A phenylalanine on one helix of our target, an archaeal ATPase, sits among valines and an alanine, with lysines and glutamates elsewhere in the site. We approach this mixed surface with a helical minibinder of 81 residues. Every structure and outcome here comes from computation, with nothing measured at the bench.

Here is the target: MCLWVPEVTVVKRDGSREPFIYEKVVVSCLKAGATLEAARRIATKVLARLIAEDRKEVAAKELTRWILGMLREENEEWYRNWVVFDRAVKRRKTEEELKQREERG

And here is our starting binder: SAEEVMRILRKNFKRLKNTLEKIVPENGSDTAEKYAEYFLEDLEDMKDDFEDFDDDFSPVAELLEGEKEDFKGFLESLLSQ

Structure prediction before any mutation:
Amino acid sequence: MCLWVPEVTVVKRDGSREPFIYEKVVVSCLKAGATLEAARRIATKVLARLIAEDRKEVAAKELTRWILGMLREENEEWYRNWVVFDRAVKRRKTEEELKQREERG
Amino acid sequence: SAEEVMRILRKNFKRLKNTLEKIVPENGSDTAEKYAEYFLEDLEDMKDDFEDFDDDFSPVAELLEGEKEDFKGFLESLLSQ
């Protein structure tokens, strides 16, 4: 069934809002070192999840968590690259998120 | 460390450029330009984030500025004959 997907709004930590854009997810994965095929697959999975959950809004932190999980599943190095970037950008340490992922693994 | 971040960025940006070169003949220049525009936006965001760190990470901001300029030249060359 082909539904008209409503726009999804990404809510950043500072309260700013922007639209979810499939291609931005692809580029983010490429930045972490992923192949184009993997980046498109991950972006598609993210979009599919947003549709399945009927999400109209999603926190940027939540999207990052989903993408990181998918990157790690595909390649540990891509996941580590992203974590290095995240720490360096001064978006507070994500030690709690890393601990949650170890618990899940 | 700032050195680790810069090393990863240089490596991944080279791979991204190679990917864009393959996208043009396979998917068209419109698609390549779309990805390039979003990548430039991401570079700008990263540069702004690192400019807020007037510390050990200042060289990362300089790297990103240089990569942004280099990428613009690359994109112009890629989209021209």
């Amino acid at each position: 069934m082909c539904l008209w997907v409503p726009e999804v709004t990404v809510v950043k930590r500072d309260g700013s809002r922007e639209p979810f854009i499939y291609e931005k997810v692809v580029v983010s994965c490429l930045k972490a070192g992923a192949t184009l095929e993997a980046a498109r697959r991950i972006a598609t999975k993210v979009l599919a999840r947003l549709i399945a959950e009927d999400r109209k809004e999603v926190a940027a932190k939540e999207l990052t968590r989903w993408i990181l999980g998918m990157l790690r599943e595909e390649n540990e190095e891509w996941y580590r690259n992203w974590v290095v970037f995240d720490r360096a950008v001064k978006r507070r340490k994500t030690e709690e998120e890393l601990k949650q992922r170890e618990e899940r693994g | 460390s700032a050195e680790e971040v810069m090393r990863i960025l240089r490596k991944n940006f080279k791979r991204l450029k190679n990917t864009l070169e393959k996208i043009v003949p396979e998917n068209g220049s419109d698609t390549a330009e779309k990805y390039a525009e979003y990548f430039l936006e991401d570079l700008e965001d990263m540069k702004d984030d690192f400019e807020d760190f007037d510390d050990d990470f200042s060289p990362v901001a300089e790297l990103l500025e240089g990569e942004k300029e280099d990428f613009k030249g690359f994109l112009e060359s890629l989209l021209s004959q």

Each round changes the template, meaning the best binder so far.

## Round 1: Positions 4 and 39

Probably, p.Glu4Leu/p.Phe39Asp leaves the binder holding the target far less tightly. In the template, Glu4 of helix 1 meets target Val84, and Phe39 of helix 2 meets target Val27. The variant cannot be placed reliably. Burying a charge against valine is a plausible cause, though the changes come together.

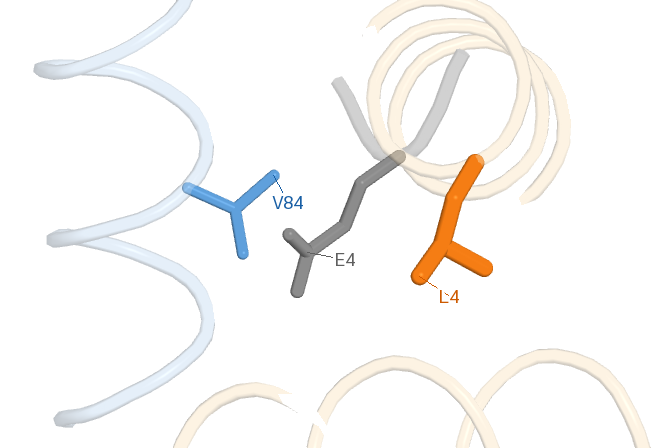
Here is p.Glu4Leu near target Val84, with the old side chain gray, the new one orange and target residues blue. The close-ups each come from a single predicted structure, whose polar contacts are dashed; the text follows the consensus of the predictions, so the two can differ.

## Round 2: Positions 34 and 53

The p.Lys34Leu/p.Phe53Ala form is predicted to perform on a par with the template, which stays. Leucine in helix 2 still touches target Glu23 but cannot keep lysine's salt bridge. In the loop, Ala53 grazes target Ala88 and Val89, where phenylalanine had no lasting contact.

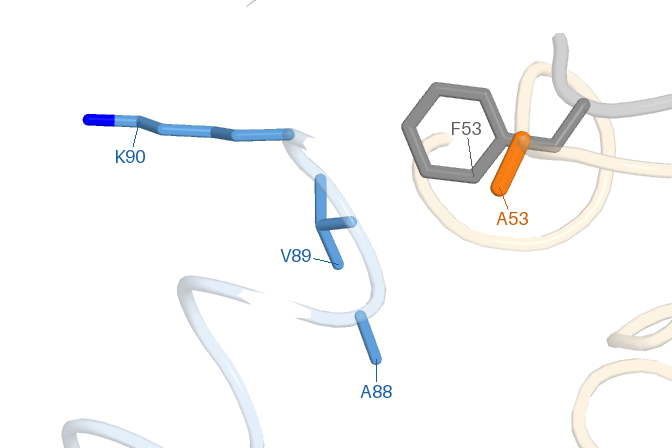
We see p.Phe53Ala beside target Ala88, Val89 and Lys90.

## Round 3: Positions 1 and 53

Judged against the template, p.Ser1Gly/p.Phe53Ala confers improved predicted binding, and we carry both forward. Neither position holds a steady target contact before or after, so the contacts leave this gain unexplained.

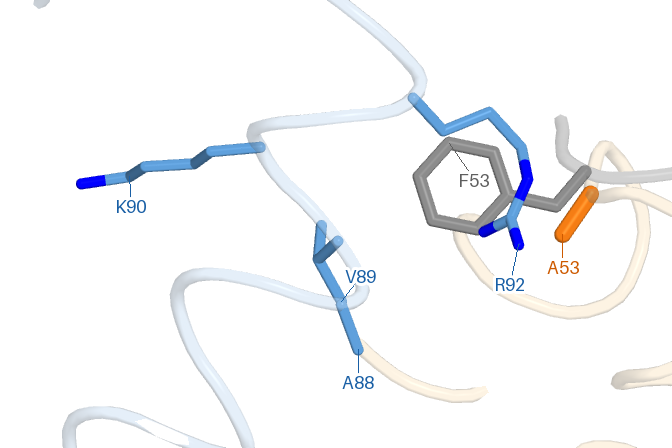
This is p.Phe53Ala near target Ala88, Val89 and Arg92.

## Round 4: Positions 34 and 53

As a result of p.Lys34His/p.Ala53Gly, computed affinity decreases. Histidine, shorter and mostly neutral, loses both the packing and the salt bridge with target Glu23, while Gly53 only brushes target Arg92. The lost contact or a floppier loop could be responsible.

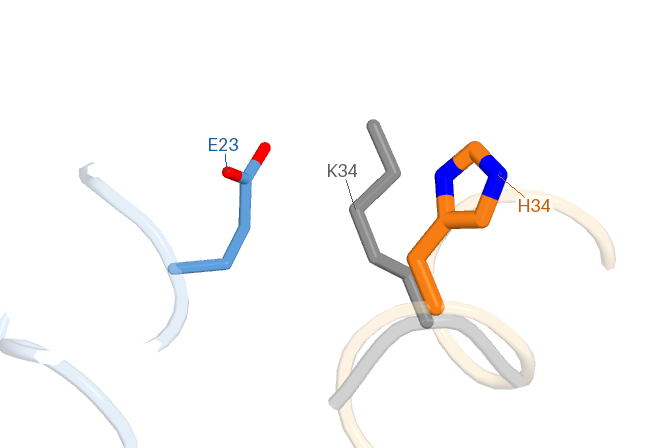
The view shows p.Lys34His with target Glu23.

## Round 5: Position 8

In silico, p.Ile8Leu should lower affinity. Both side chains reach from helix 1 to target Asn81, Val84 and Phe85, so the partners don't explain it. Perhaps isoleucine, branching closer to the backbone, fits this patch more snugly.

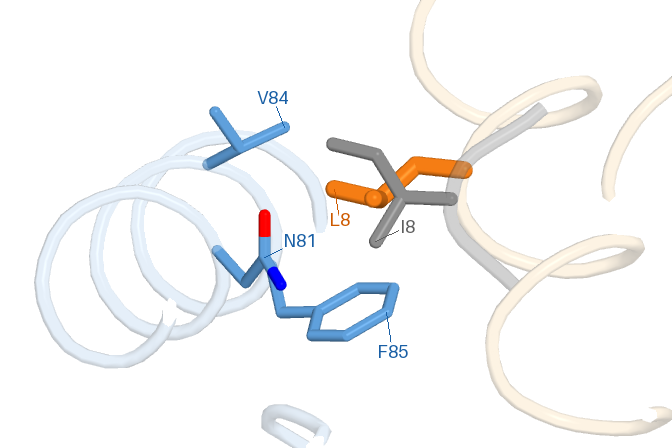
Here p.Ile8Leu faces target Asn81, Val84 and Phe85.

## Round 6: Position 39

Probably, p.Phe39Tyr leaves the binder holding the target less tightly. Either ring rests against target Val27, but the added hydroxyl finds no hydrogen bond to the target. We can infer that this spot prefers a nonpolar group.

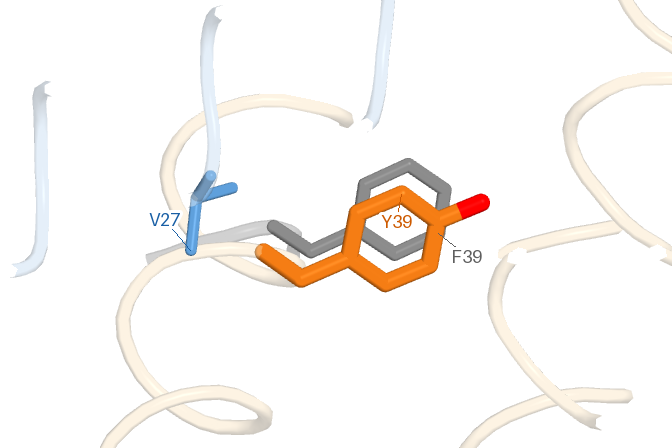
We see p.Phe39Tyr against target Val27.

## Round 7: Positions 41 and 57

The modelled p.Glu41Asp/p.Phe57Val form performs about as well as the template, which stays. The shorter Asp41 in helix 2 loses the salt bridge to target Lys24, while Val57 in helix 3 still reaches target Ala88. Binder Glu4 and Val5 also release target Val84 and Phe85, at no evident net cost.

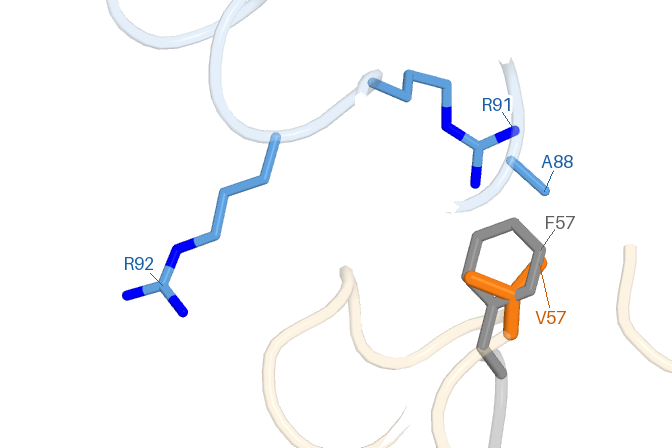
This is p.Phe57Val near target Ala88, Arg91 and Arg92.

## Round 8: Position 57

Judged against the template, p.Phe57Tyr confers essentially no change in predicted binding, and we leave it behind. Tyrosine covers target Ala88 as phenylalanine does. With valine also keeping that contact, the position looks permissive.

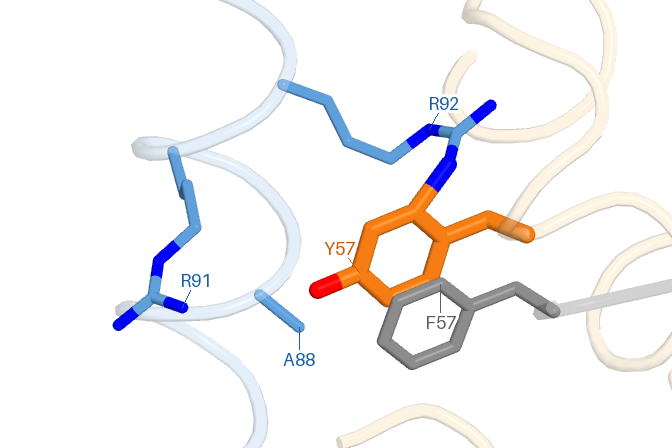
The view shows p.Phe57Tyr with target Ala88, Arg91 and Arg92.

## Round 9: Positions 12 and 35

As a result of p.Asn12Val/p.Tyr35Phe, predicted affinity decreases. Val12 in helix 1 still touches target Lys31 but lacks asparagine's hydrogen bond to its backbone. Phe35 in helix 2 stays against target Glu23, Val26 and Val27, without tyrosine's hydrogen bond to target Arg40. Binder Leu16 and Glu41 lose their contacts too, so we cannot blame either missing bond alone.

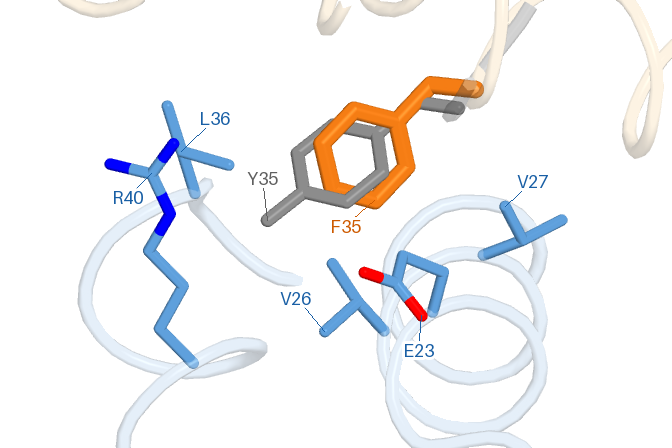
Here p.Tyr35Phe lies among target Glu23, Val26, Val27 and Arg40.

## Round 10: Positions 8, 16 and 27

In silico, p.Ile8Thr/p.Leu16Tyr/p.Asn27Trp should lower affinity sharply. All three lie in helix 1. The smaller, polar Thr8 keeps only target Val84, while Tyr16 retains leucine's contact with target Leu30. Trp27 trades a hydrogen bond to target Arg40 for contact with target Leu36. Other contacts rearrange, suggesting that the binder shifts as a whole.

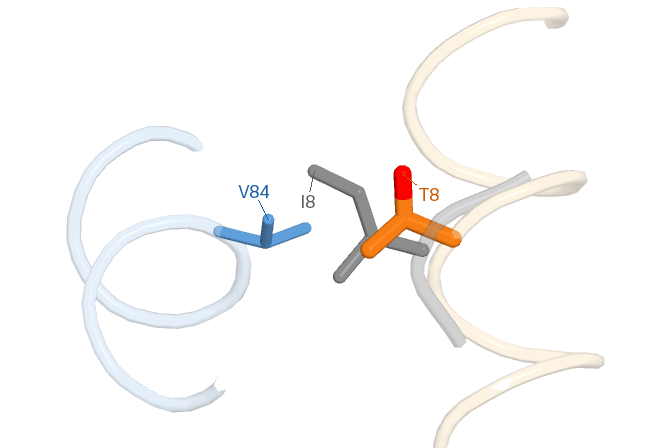
We see p.Ile8Thr near target Val84, with the old binder laid onto the new pose.

## Round 11: Positions 11 and 38

Probably, p.Lys11Arg/p.Tyr38Thr leaves binding about as tight, so the template stands. Arginine in helix 1 preserves the positive charge and the salt bridge to target Glu77. In helix 2, the smaller Thr38 gives up target Ile21 and Glu23, keeps Lys24 and picks up Val27. Binder Glu41 again loses its salt bridge.

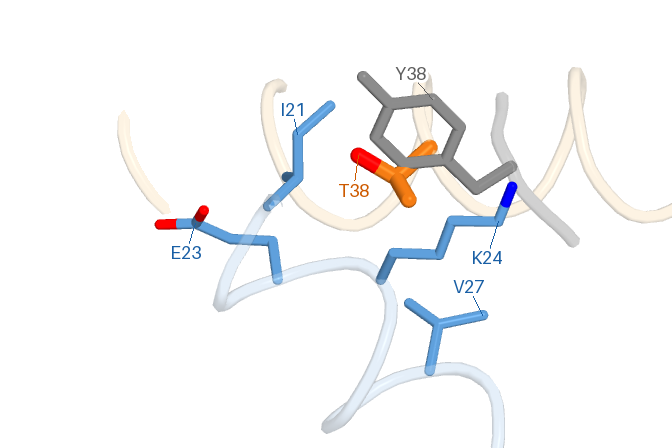
This is p.Tyr38Thr beside target Ile21, Glu23, Lys24 and Val27.

## Round 12: Position 50

The p.Phe50Tyr form is predicted to perform better than the template, and replaces it. This helix 2 ring stays against target Ala88 and Val89, and tyrosine adds a hydrogen bond to the backbone of target Phe85. Unlike at position 39, the hydroxyl finds a partner, which likely explains the gain.

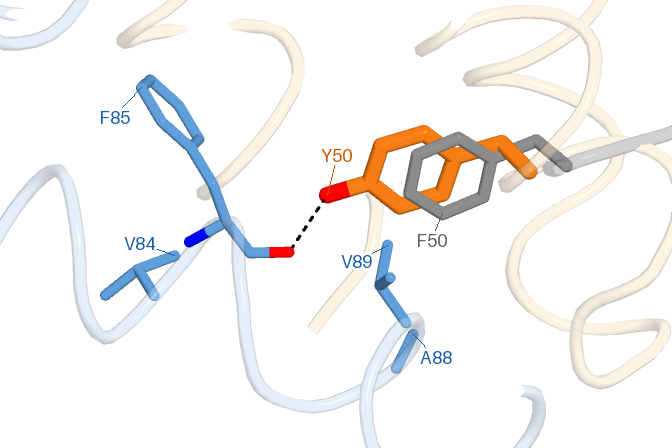
The view shows p.Phe50Tyr with target Phe85, Ala88 and Val89.

## Round 13: Positions 8, 9 and 11

Judged against the template, p.Ile8Leu/p.Leu9Lys/p.Lys11Ala confers greatly diminished predicted binding. Leu8 keeps isoleucine's partners, and Lys9 in helix 1 still touches target Phe85. Ala11 forfeits the salt bridge to target Glu77, while binder Arg15 gains contact with target Gly33. Leu8 already fared worse alone, and the lost bridge may compound that.

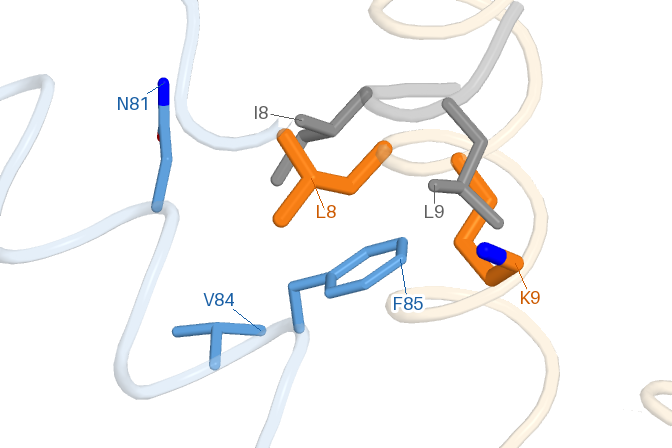
Here p.Ile8Leu/p.Leu9Lys faces target Asn81, Val84 and Phe85.

## Round 14: Positions 9, 19 and 52

As a result of p.Leu9Lys/p.Thr19Ser/p.Asp52Arg, computed affinity increases, and all three enter the template. Lys9 keeps target Phe85, presumably through its hydrocarbon stem. In helix 1, the smaller Ser19 meets target Leu30 instead of Leu36. In helix 2, Arg52 hydrogen-bonds through its backbone to target Arg92, which aspartate only skimmed.

Binder Glu26 gains a salt bridge to target Arg40, and binder Phe39 reaches target Lys31. Meanwhile binder Ile8 and Glu41 let go of target Val84 and Lys24. No single change can claim the credit.

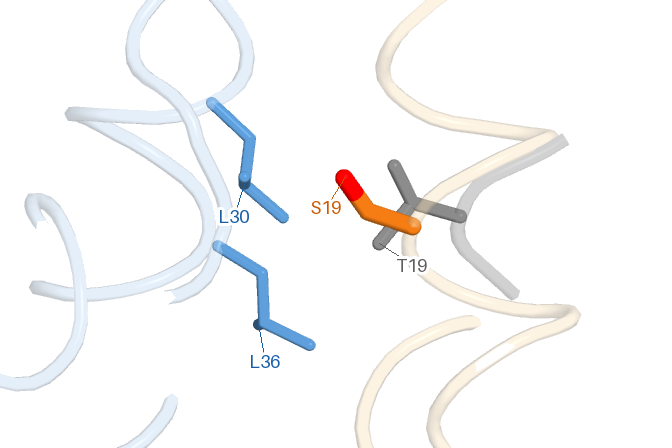
We see p.Thr19Ser near target Leu30 and Leu36.

## Round 15: Positions 22 and 32

In silico, p.Lys22Gln/p.Ala32Val should lower affinity steeply. Gln22 in helix 1 loses lysine's faint contact with target Leu36, and position 32 in helix 2 has no steady target contact either way. Binder Asn27 also loses its hydrogen bond to target Arg40. These losses hardly explain so large a drop, but the bulkier valine might disturb the binder's own fold.

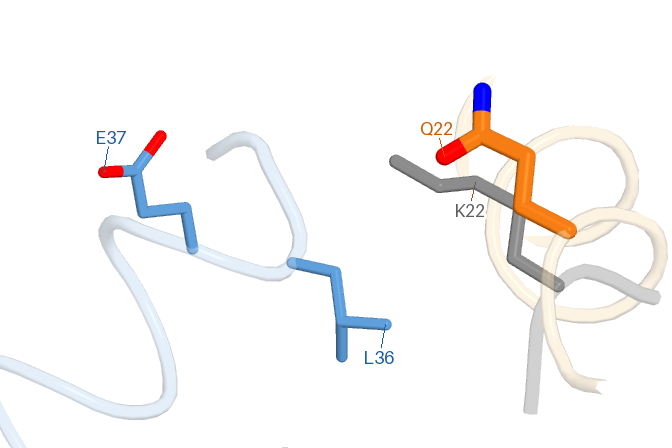
This is p.Lys22Gln near target Leu36 and Glu37.

## Round 16: Positions 8 and 19

Probably, p.Ile8Glu/p.Ser19Lys leaves the binder holding the target far less tightly. In the template, Ile8 meets target Asn81 and Phe85, and Ser19 meets target Leu30. The variant has no dependable placement. Both changes push charge toward largely hydrophobic surface, so either could be responsible.

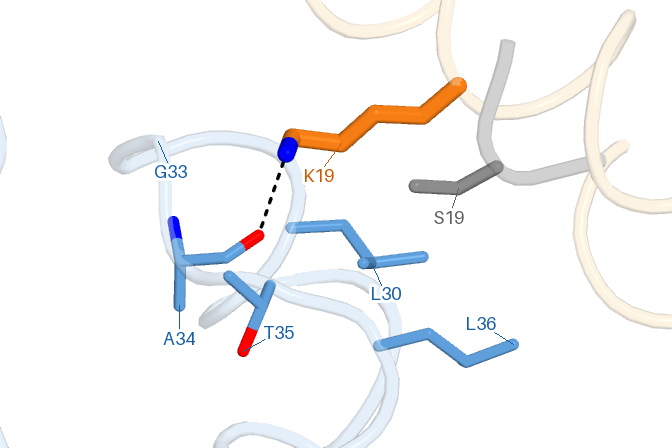
The view shows p.Ser19Lys with target Leu30, Gly33 and Leu36.

## Round 17: Positions 15 and 42

The p.Arg15Lys/p.Asp42Ser form is predicted to perform better than the template, and we keep both changes. Lys15 in helix 1 preserves the hydrogen bond to the backbone of target Gly33 and now nestles against Gly33 and Thr35. Ser42 in helix 2 still touches target Lys31, without aspartate's salt bridge. A closer fit to the target's loop may help, though neither change is tested alone.

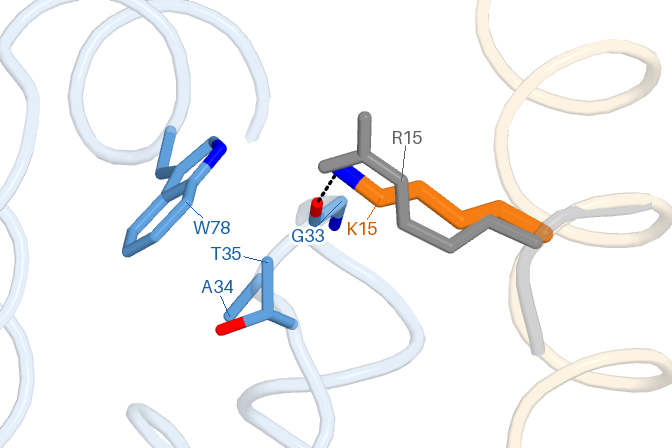
Here p.Arg15Lys lies beside target Gly33, Ala34 and Thr35.

## What the target wants

That form is our best overall, with a confidently modelled interface and far better predicted binding than the start. It carries p.Ser1Gly/p.Leu9Lys/p.Arg15Lys/p.Thr19Ser/p.Asp42Ser/p.Phe50Tyr/p.Asp52Arg/p.Phe53Ala.

Its sequence is: GAEEVMRIKRKNFKKLKNSLEKIVPENGSDTAEKYAEYFLESLEDMKDDYERADDDFSPVAELLEGEKEDFKGFLESLLSQ

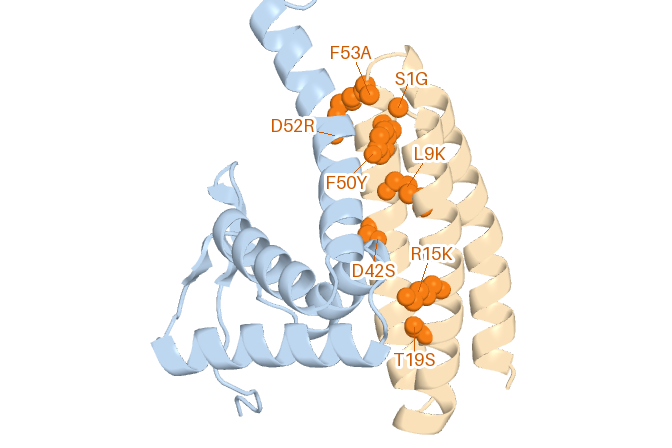
The whole final complex shows the target in pale blue, the binder in pale orange and side chains that differ from the start as orange spheres.

The predictions favor nonpolar cover for target Phe85 and Val27, supplied by binder Ile8 and Phe39, each preferred over a close relative. They favor binder Tyr50 against target Val89, although its hydrogen bond is absent from the final model.

They also favor, less directly, hydrogen-bond donors at binder positions 12 and 15 for the target backbone from Lys31 to Gly33, and a small residue at 19 beside target Leu30. Around target Arg40, the best design offers Glu26 and Asn27, while its Lys22 and Lys34 pair with target Glu37 and Glu23.

Binder positions 38, 41 and 57 look forgiving, and the salt bridge from position 42 seems dispensable. The predictions argue against replacing Ile8 or Phe39, and, on the evidence of combined changes, against putting charge at positions 8, 19 or 39 or stripping away hydrogen bonds to target Arg40.